User: The target is a dodecin domain-containing protein, or possibly one domain of it: MPPAKDYVRRRRPSPRITSETAKVIKLVGTSTDSWEDAAQSALDDADETLEGITGIEIESQTADVQDGRIQEYTTTIHVSFGLQR

The starting binder is an antibody Fv: VH: DVQLQESGPSLVKPSQTLSLTCSVTGDSVSKREWSWIRKFPGNRLEYMGYVRRRRNPLYNPSLKSRISITRDTSKNQYYLDLNSVTTEDTATYYCANIFLGYWGQGTLVTVSA VL: DIVLTQSPATLSVTPGNSVSLSCRASQSVDDVVHWYQQKSHESPRLLIKYEDLRASGIPSRFRGRGRGTRFRLSINSVETEDFGMYFCQQSYLFPYTFGGGTKLEIK

Modelled complex:
């Protein structure tokens, strides 16, 4: 599923107080509910310490299956944020 | 200023439940992710688990169903319950938000008959 | 679980000299490694987050780098207040794990 905003289109971020440099980190989220919730879980953890998050990109969505049933969803995201002083 | 303070017993008998409290000042227990981490003799650190803002807690699988982490927003506290302890659970226990770098002082809990 | 192996276990250095501490992961953690300092009778102190981002108030003599499975913390011109334990930690894949630590001591 594509992200809902323009953050799939990587451009220099435009924070008014710092450089136009961005950093992208790769995070893995898990959930028993959905791939979307797994992504949000990873984003919530990143949001705890990172300022200036501008968007995410979905790299992959996988799931563990046992006895024909999905047991756990895994979503790997790239989180972009602006570097600030 | 965010401050974390552990409280609870320093001695627990085997097979009992270890119960610890973390008192949080300077931030809301409901608006952050809060962890329990323990340091064994010999400097080995273990991330036990954390409560999340809008999701169920996430626990280290090594602790299986023995662990419970809960919070009380009215007291601005969160808690560790570790069931069926053994001498291998002897450690210094920290409450923390490791993403922001907030840590309590740590409290030594000894499990001994 | 992702095992983080720190080396050396102990590193002796004369103040003013520079050192590099190693952390190796058993599988890729991309750049999601953090570094903590812990002095005797103190709580851990966050130094570096996400491989190379210094936490607030951390002097520029502390630098992190790495990616994948190999990470280093450099301390240029070690000062007397820098002695203590150093831990790497990954938060790429739960359960999060810590390295065994490197003790930095005066030579």
């Amino acid at each position: 599923m594509p992200p809902a905003k323009d953050y799939v289109r990587r451009r220099r971020p435009s924070p008014r107080i710092t450089s136009e440099t961005a950093k992208v980190i790769k995070l893995v989220g898990t959930s028993t509910d959905s791939w979307e919730d797994a992504a949000q879980s990873a984003l919530d953890d990143a949001d705890e310490t990172l300022e200036g998050i501008t968007g995410i990109e979905i790299e992959s969505q996988t799931a563990d299956v046992q006895d024909g049933r999905i047991q756990e969803y895994t979503t790997t995201i790239h989180v972009s944020f602006g570097l600030q002083r | 200023d965010v401050q974390l303070q552990e409280s609870g017993p320093s001695l627990v008998k085997p097979s009992q439940t270890l119960s610890l409290t973390c008192s949080v000042t300077g931030d809301s227990v409901s608006k952050r992710e809060w962890s329990w981490i323990r340091k064994f003799p010999g400097n080995r650190l273990e991330y036990m688990g954390y409560v999340r803002r809008r999701r169920n807690p996430l626990y280290n699988p090594s602790l299986k169903s023995r662990i419970s982490i809960t919070r009380d927003t009215s007291k601005n506290q969160y808690y560790l319950d570790l069931n069926s302890v053994t001498t291998e659970d002897t450690a210094t226990y920290y409450c923390a938000n490791i993403f922001l770098g907030y840590w309590g002082q740590g409290t030594l809990v000894t499990v001994s008959a | 679980d992702i095992v983080l192996t720190q080396s050396p276990a102990t590193l002796s250095v004369t103040p003013g000299n520079s050192v590099s501490l190693s952390c190796r992961a058993s599988q890729s953690v991309d750049d999601v490694v953090h570094w903590y300092q812990q002095k005797s009778h103190e709580s851990p102190r966050l130094l570096i987050k996400y491989e190379d981002l210094r936490a607030s108030g951390i002097p520029s003599r502390f630098r992190g780098r790495g990616r994948g499975t190999r990470f280093r913390l450099s301390i240029n011109s070690v000062e007397t207040e820098d002695f203590g334990m150093y831990f790497c930690q990954q938060s790429y894949l739960f359960p999060y794990t810590f390295g065994g630590g490197t003790k930095l001591e005066i030579k």

Where does it sit?

Advisor: It covers an acidic helix face bearing target D37, Q40, S41, D44, D45, E48 and T49, along with loop residue L50 and strand residues K23 to V28 and F81. Numbering is sequential along each chain. Antibody residues are marked VH or VL, and all others are the target's. The structures and effects described here are model predictions, unverified by experiment.

Each variant is compared with the reference, the best design so far.

User: VH R55 forms salt bridges with D37 and D44 and lies against Q40 and S41. VL K49 hydrogen-bonds to T49, and VL Y96 to D45. What does VH R55N with VL K49H/Y96S do?

Advisor: It is predicted to impair binding. The model cannot place this variant reliably, so its contacts are unknown. Giving up positive charge beside an acidic helix may hurt, but no single mutation can be blamed.

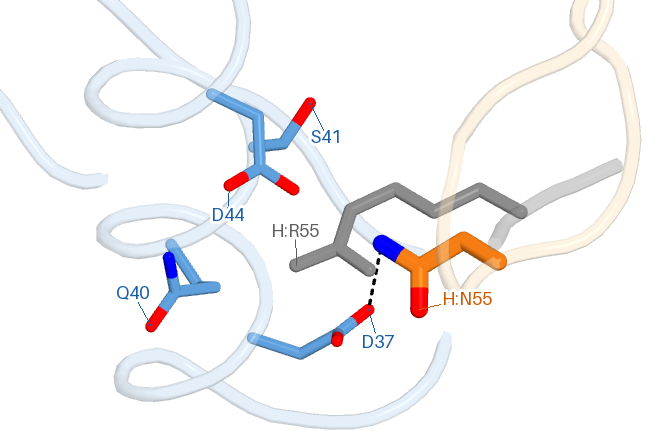
VH R55N near target D37, Q40, S41 and D44, with the old side chain gray, the new one orange and target residues blue. Each close-up shows one of several predicted models, with close polar atoms joined by dashes; some don't hold up in repeat predictions, and the text doesn't count them.

User: VL Y50, in CDR-L2, rests on I25, T49 and L50. What about VL Y50I?

Advisor: The modelled interaction gets weaker, and the binding geometry is uncertain. Isoleucine is hydrophobic but shorter and branched, so it may not span helix and strand as the flat ring does.

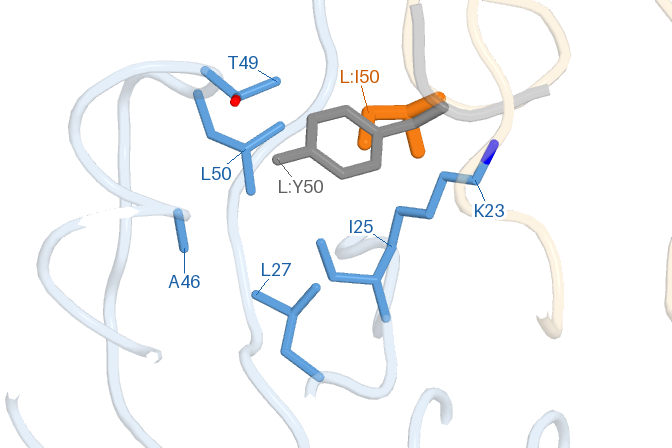
VL Y50I with target I25, T49 and L50.

User: VH R32 and VH L100 both touch E48, while VL Y92 lies on K26 and V28. How does VH R32K/L100A with VL Y92F fare?

Advisor: Predicted binding is reduced. No dependable structure emerges, and the effects of the three mutations cannot be separated.

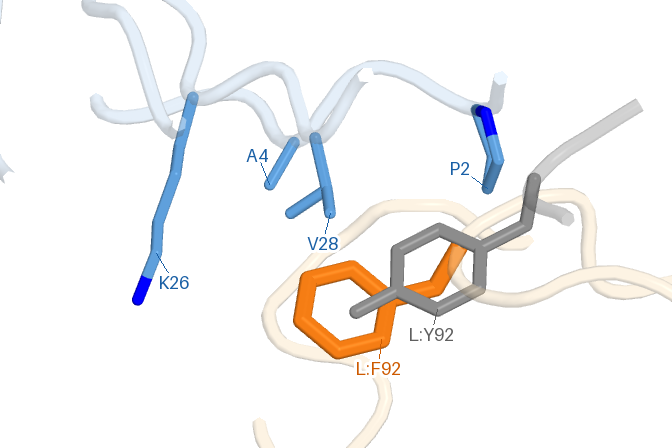
VL Y92F beside target K26 and V28.

User: Suppose VH R55, the partner of D37 and D44, changes alone, as VH R55F?

Advisor: The modelled interaction gets much weaker, with no settled placement. In this background, a ring apparently cannot make up for the arginine's salt bridges. The starting design remains the reference.

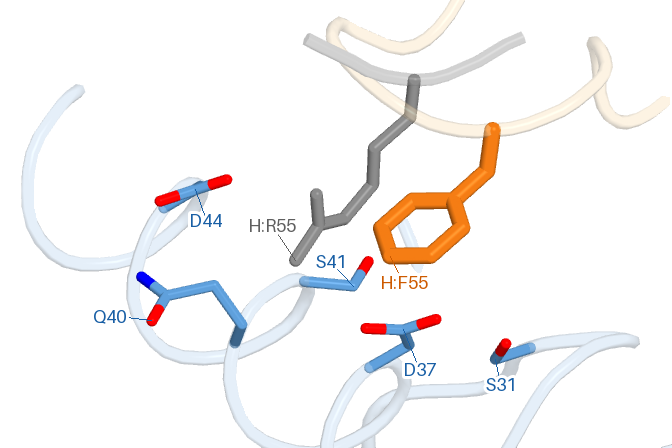
VH R55F near target D37, Q40, S41 and D44.

User: VH E33 hydrogen-bonds to E48 through the backbone, with its charge close to D45 and E48. VH R32 leans on E48, and VH I98 has no steady contact. What about VH R32K/E33S/I98L?

Advisor: Predicted binding is improved, and this becomes the reference. VH S33 keeps the backbone bond and adds side-chain hydrogen bonding to E48. VH K32 only grazes E48, and VH L98 makes no lasting contact. Relief of charge repulsion is a plausible reason, though the serine is not tested alone. Some contacts fade: VH R55 with Q40, and the hydrogen bonds from VH N97 to E48 and VL K49 to the T49 side chain.

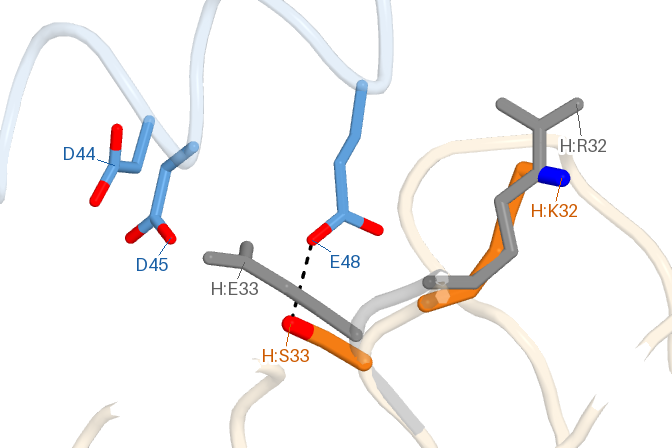
VH R32K/E33S with target D44, D45 and E48.

User: VL Y50 still rests on I25, T49 and L50. What does VL Y50L give?

Advisor: It is predicted to impair binding severely, and the model finds no clear arrangement. Taken with isoleucine, this suggests that hydrophobicity alone is not enough here.

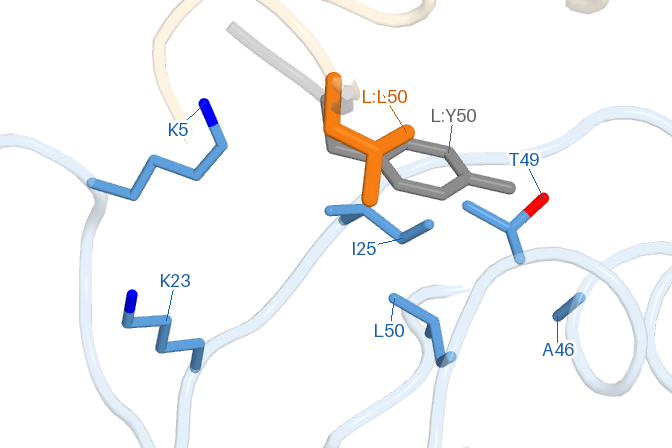
VL Y50L with target I25, T49 and L50.

User: VH K32 now just brushes E48, and VL Y96 just brushes D45. What if both change along with that same tyrosine, in VH K32S with VL Y50M/Y96V?

Advisor: Predicted binding is sharply reduced, and the new contacts cannot be read. Losing the VL Y50 ring fits the earlier results, but the other mutations may contribute.

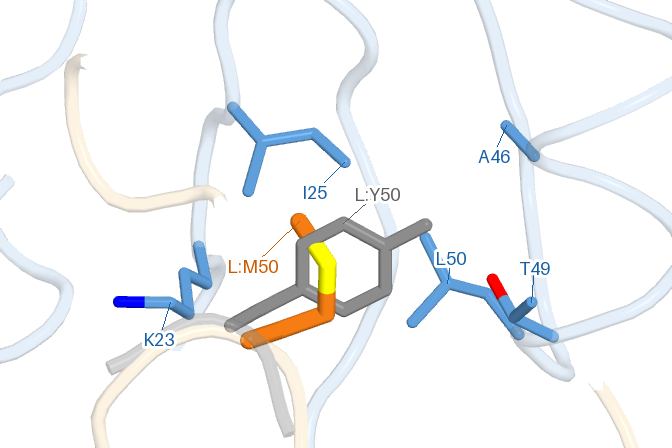
VL Y50M, laid onto the reference's pose, near target I25, T49 and L50.

User: VH N97, in CDR-H3, hardly reaches E48. And VH N97H?

Advisor: Predicted binding is essentially unchanged, so the reference keeps asparagine. The histidine hydrogen-bonds to E48, but VH R55 loses a hydrogen bond to the D37 backbone. Gain and loss may cancel.

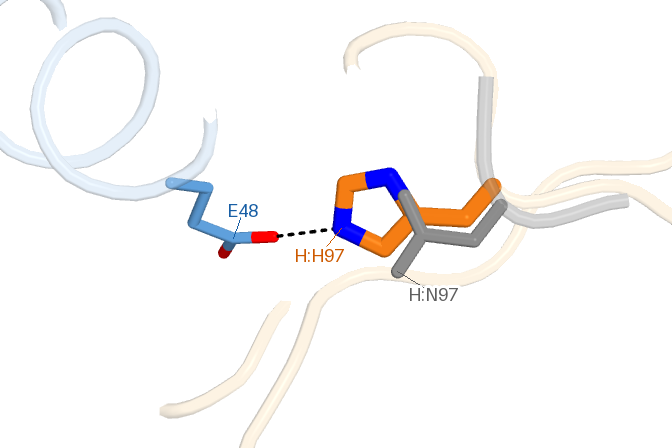
VH N97H beside target E48.

User: VH Y50 hydrogen-bonds to D45, VH R53 skims D44, and VL L53 sits against K23 and F81. What happens with VH Y50M/R53G and VL L53V?

Advisor: The modelled interaction gets far weaker, with no trustworthy placement. The variant removes a hydrogen-bonding hydroxyl, a positive charge and some hydrophobic reach, and any of these could matter.

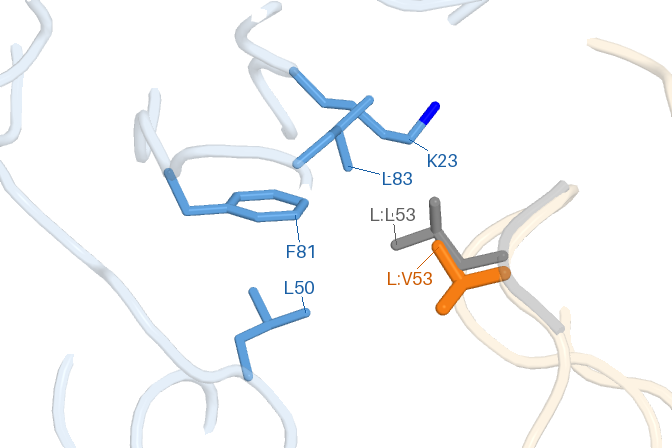
VL L53V, laid onto the reference's pose, near target K23, L50 and F81.

User: VL D31 forms a salt bridge with K23. What about VL D31N/Y50N with VH Y50N, which also replaces the tyrosine on I25, T49 and L50 and the one bonded to D45?

Advisor: This is predicted to impair binding. The geometry is unresolved, so it is only an inference that small amides stand in poorly for the rings. The role of the lost charge cannot be isolated.

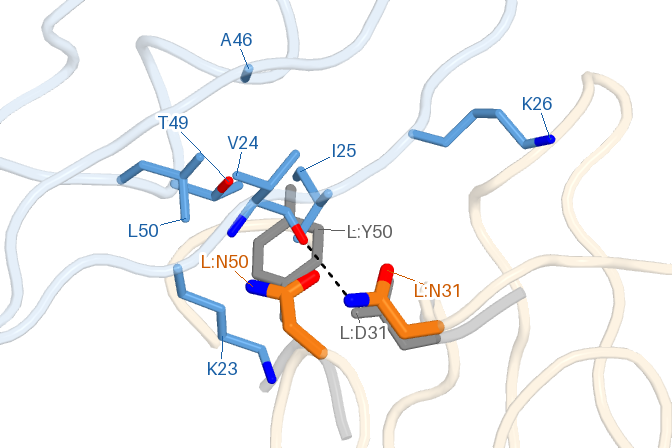
VL D31N/Y50N near target K23, I25, T49 and L50.

User: And VH Y50K alone, replacing the tyrosine that hydrogen-bonds to D45?

Advisor: Predicted binding is reduced, even though the lysine forms a salt bridge with D45. A flexible, charged side chain is costly to fix in place and strip of water, so the rigid tyrosine may serve better.

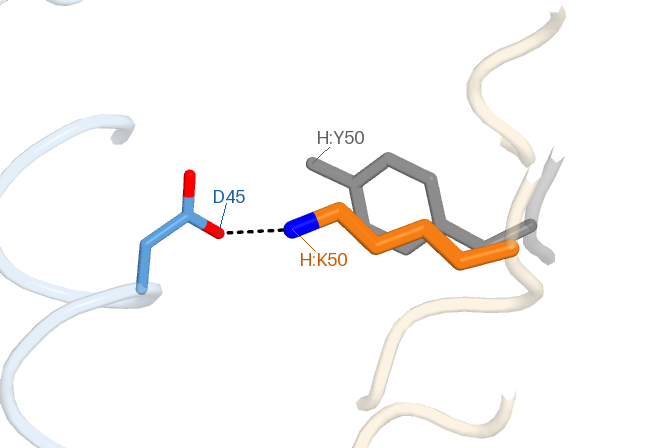
VH Y50K beside target D45.

User: In the current reference, VH R55 has salt bridges to D37 and D44, bonds to the D37 backbone and touches S41. What does VH R55F do here?

Advisor: The modelled interaction gets much stronger, making this the new reference. The ring lies against D37, Q40 and S41. Neighbouring VH R54 now pairs with D44 and touches Q40, while VH K32 settles onto E48. The ring probably covers the helix surface while the neighbour takes over the charge pairing.

The same mutation is strongly unfavorable in the starting design, which differs only by VH R32K/E33S/I98L. Its effect therefore appears to depend on that background, although the contacts do not show why.

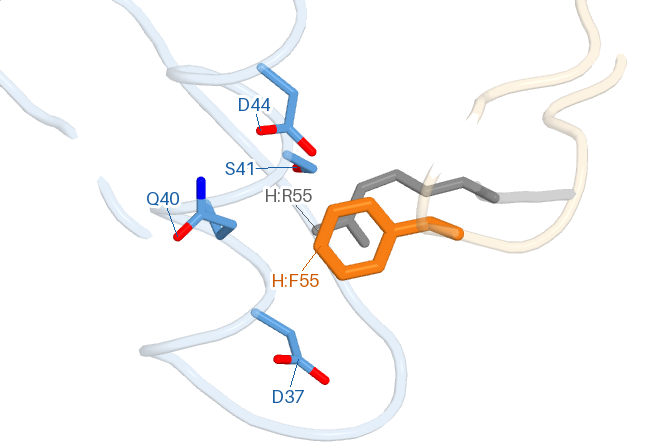
VH R55F with target D37, Q40, S41 and D44.

User: With VH F55 against D37, Q40 and S41, what does VH F55N do?

Advisor: Predicted binding is greatly reduced, so phenylalanine stays. The asparagine hydrogen-bonds to D37, and new contacts join VH R52 to S41, VH R53 to D44 and VL Y92 to K26. However, the ring's packing is gone, as is that of VH Y50 on D45 and VL Y92 on V28. Added polar bonds seem not to repay the lost surface.

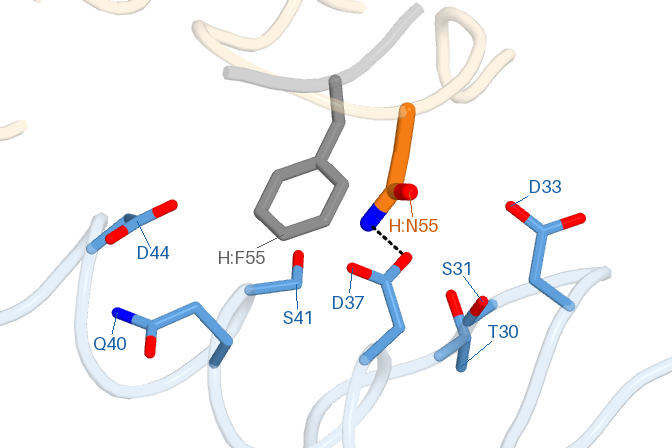
VH F55N near target D37, Q40, S41 and D44.

User: VL D31 now makes only glancing contact with K5 and K23 to K26. What about VL D31M?

Advisor: It is predicted to improve binding and is carried forward. Methionine nestles against K23 and I25, VL D30 gains a hydrogen bond to the K26 backbone, and VH L100 meets T49. A flexible nonpolar side chain likely suits the isoleucine and the lysine's hydrocarbon stem better than a loosely engaged acid does.

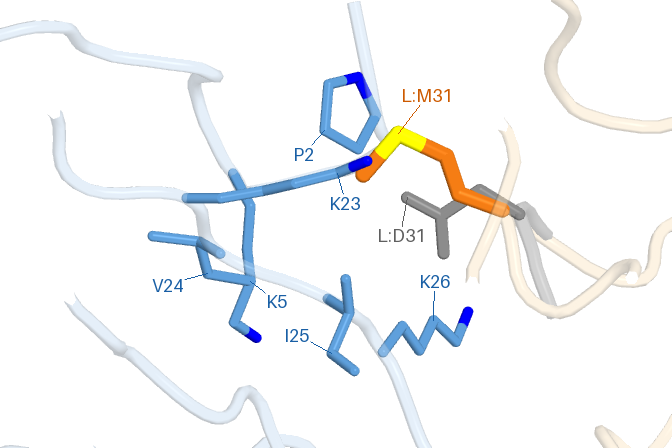
VL D31M with target K23, I25 and K26.

User: VH N56 has no steady target contact, and VL Y92 lies on K26 and V28. How does VH N56P with VL Y92F fare?

Advisor: The modelled interaction gets stronger, and both mutations join the reference. VL F92 keeps the same partners and VH P56 has no stable contact, so the contacts do not explain the gain. Proline might stiffen CDR-H2, but neither mutation is isolated.

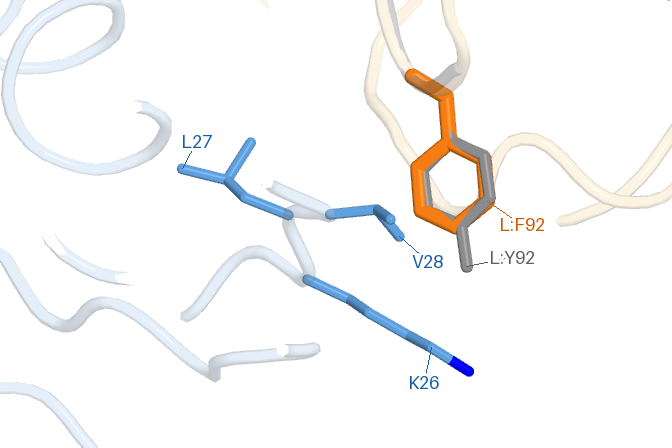
VL Y92F beside target K26, L27 and V28.

User: VL R54, in CDR-L2, has no lasting contact with the target. What about VL R54P?

Advisor: Predicted binding is about the same, and the reference keeps arginine. Proline makes no steady contact either, which fits a position contributing little to the interface.

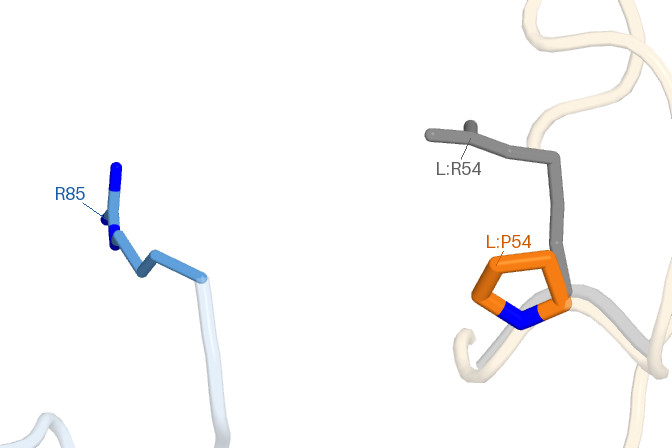
VL R54P with target R85.

User: Which design is best overall?

Advisor: The one carrying VH R32K/E33S/R55F/N56P/I98L and VL D31M/Y92F. Its interface is modelled with confidence, and its predicted binding is much stronger than the starting design's.

Its sequences are: VH: DVQLQESGPSLVKPSQTLSLTCSVTGDSVSKKSWSWIRKFPGNRLEYMGYVRRRFPPLYNPSLKSRISITRDTSKNQYYLDLNSVTTEDTATYYCANLFLGYWGQGTLVTVSA VL: DIVLTQSPATLSVTPGNSVSLSCRASQSVDMVVHWYQQKSHESPRLLIKYEDLRASGIPSRFRGRGRGTRFRLSINSVETEDFGMYFCQQSFLFPYTFGGGTKLEIK

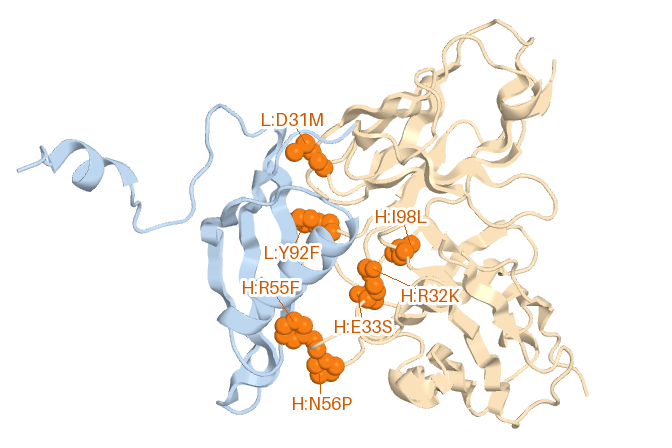
The whole final complex, with the target pale blue, the binder pale orange and side chains that differ from the start as orange spheres.

User: What does this target want from a binder?

Advisor: Along the acidic helix, the predictions favor hydrogen-bond donors and well-placed rings. VH S33 and VH N97 bond to E48, VH Y50 and VL Y96 to D45, and VL K49 to T49. VH F99 covers D45, E48 and T49, while VH R53 and VH R54 supply positive charge at D44. Phenylalanine is favored at VH 55, but only with VH R32K/E33S/I98L in place.

On the strand side, they favor tyrosine at VL 50 across I25, T49 and L50, and methionine at VL 31 against K23 and I25. In the best design, VL F92 covers K26 and V28, VL L53 meets F81, and the acids VL E51 and VL D52 pair with K23.

The predictions argue against aliphatic replacements for VL Y50, lysine at VH 50, asparagine at VH 55 and, less certainly, an acid at VH 33 facing D45 and E48. Above all, avoid trading a well-seated ring for a polar bond: even a new salt bridge can come with weaker predicted binding.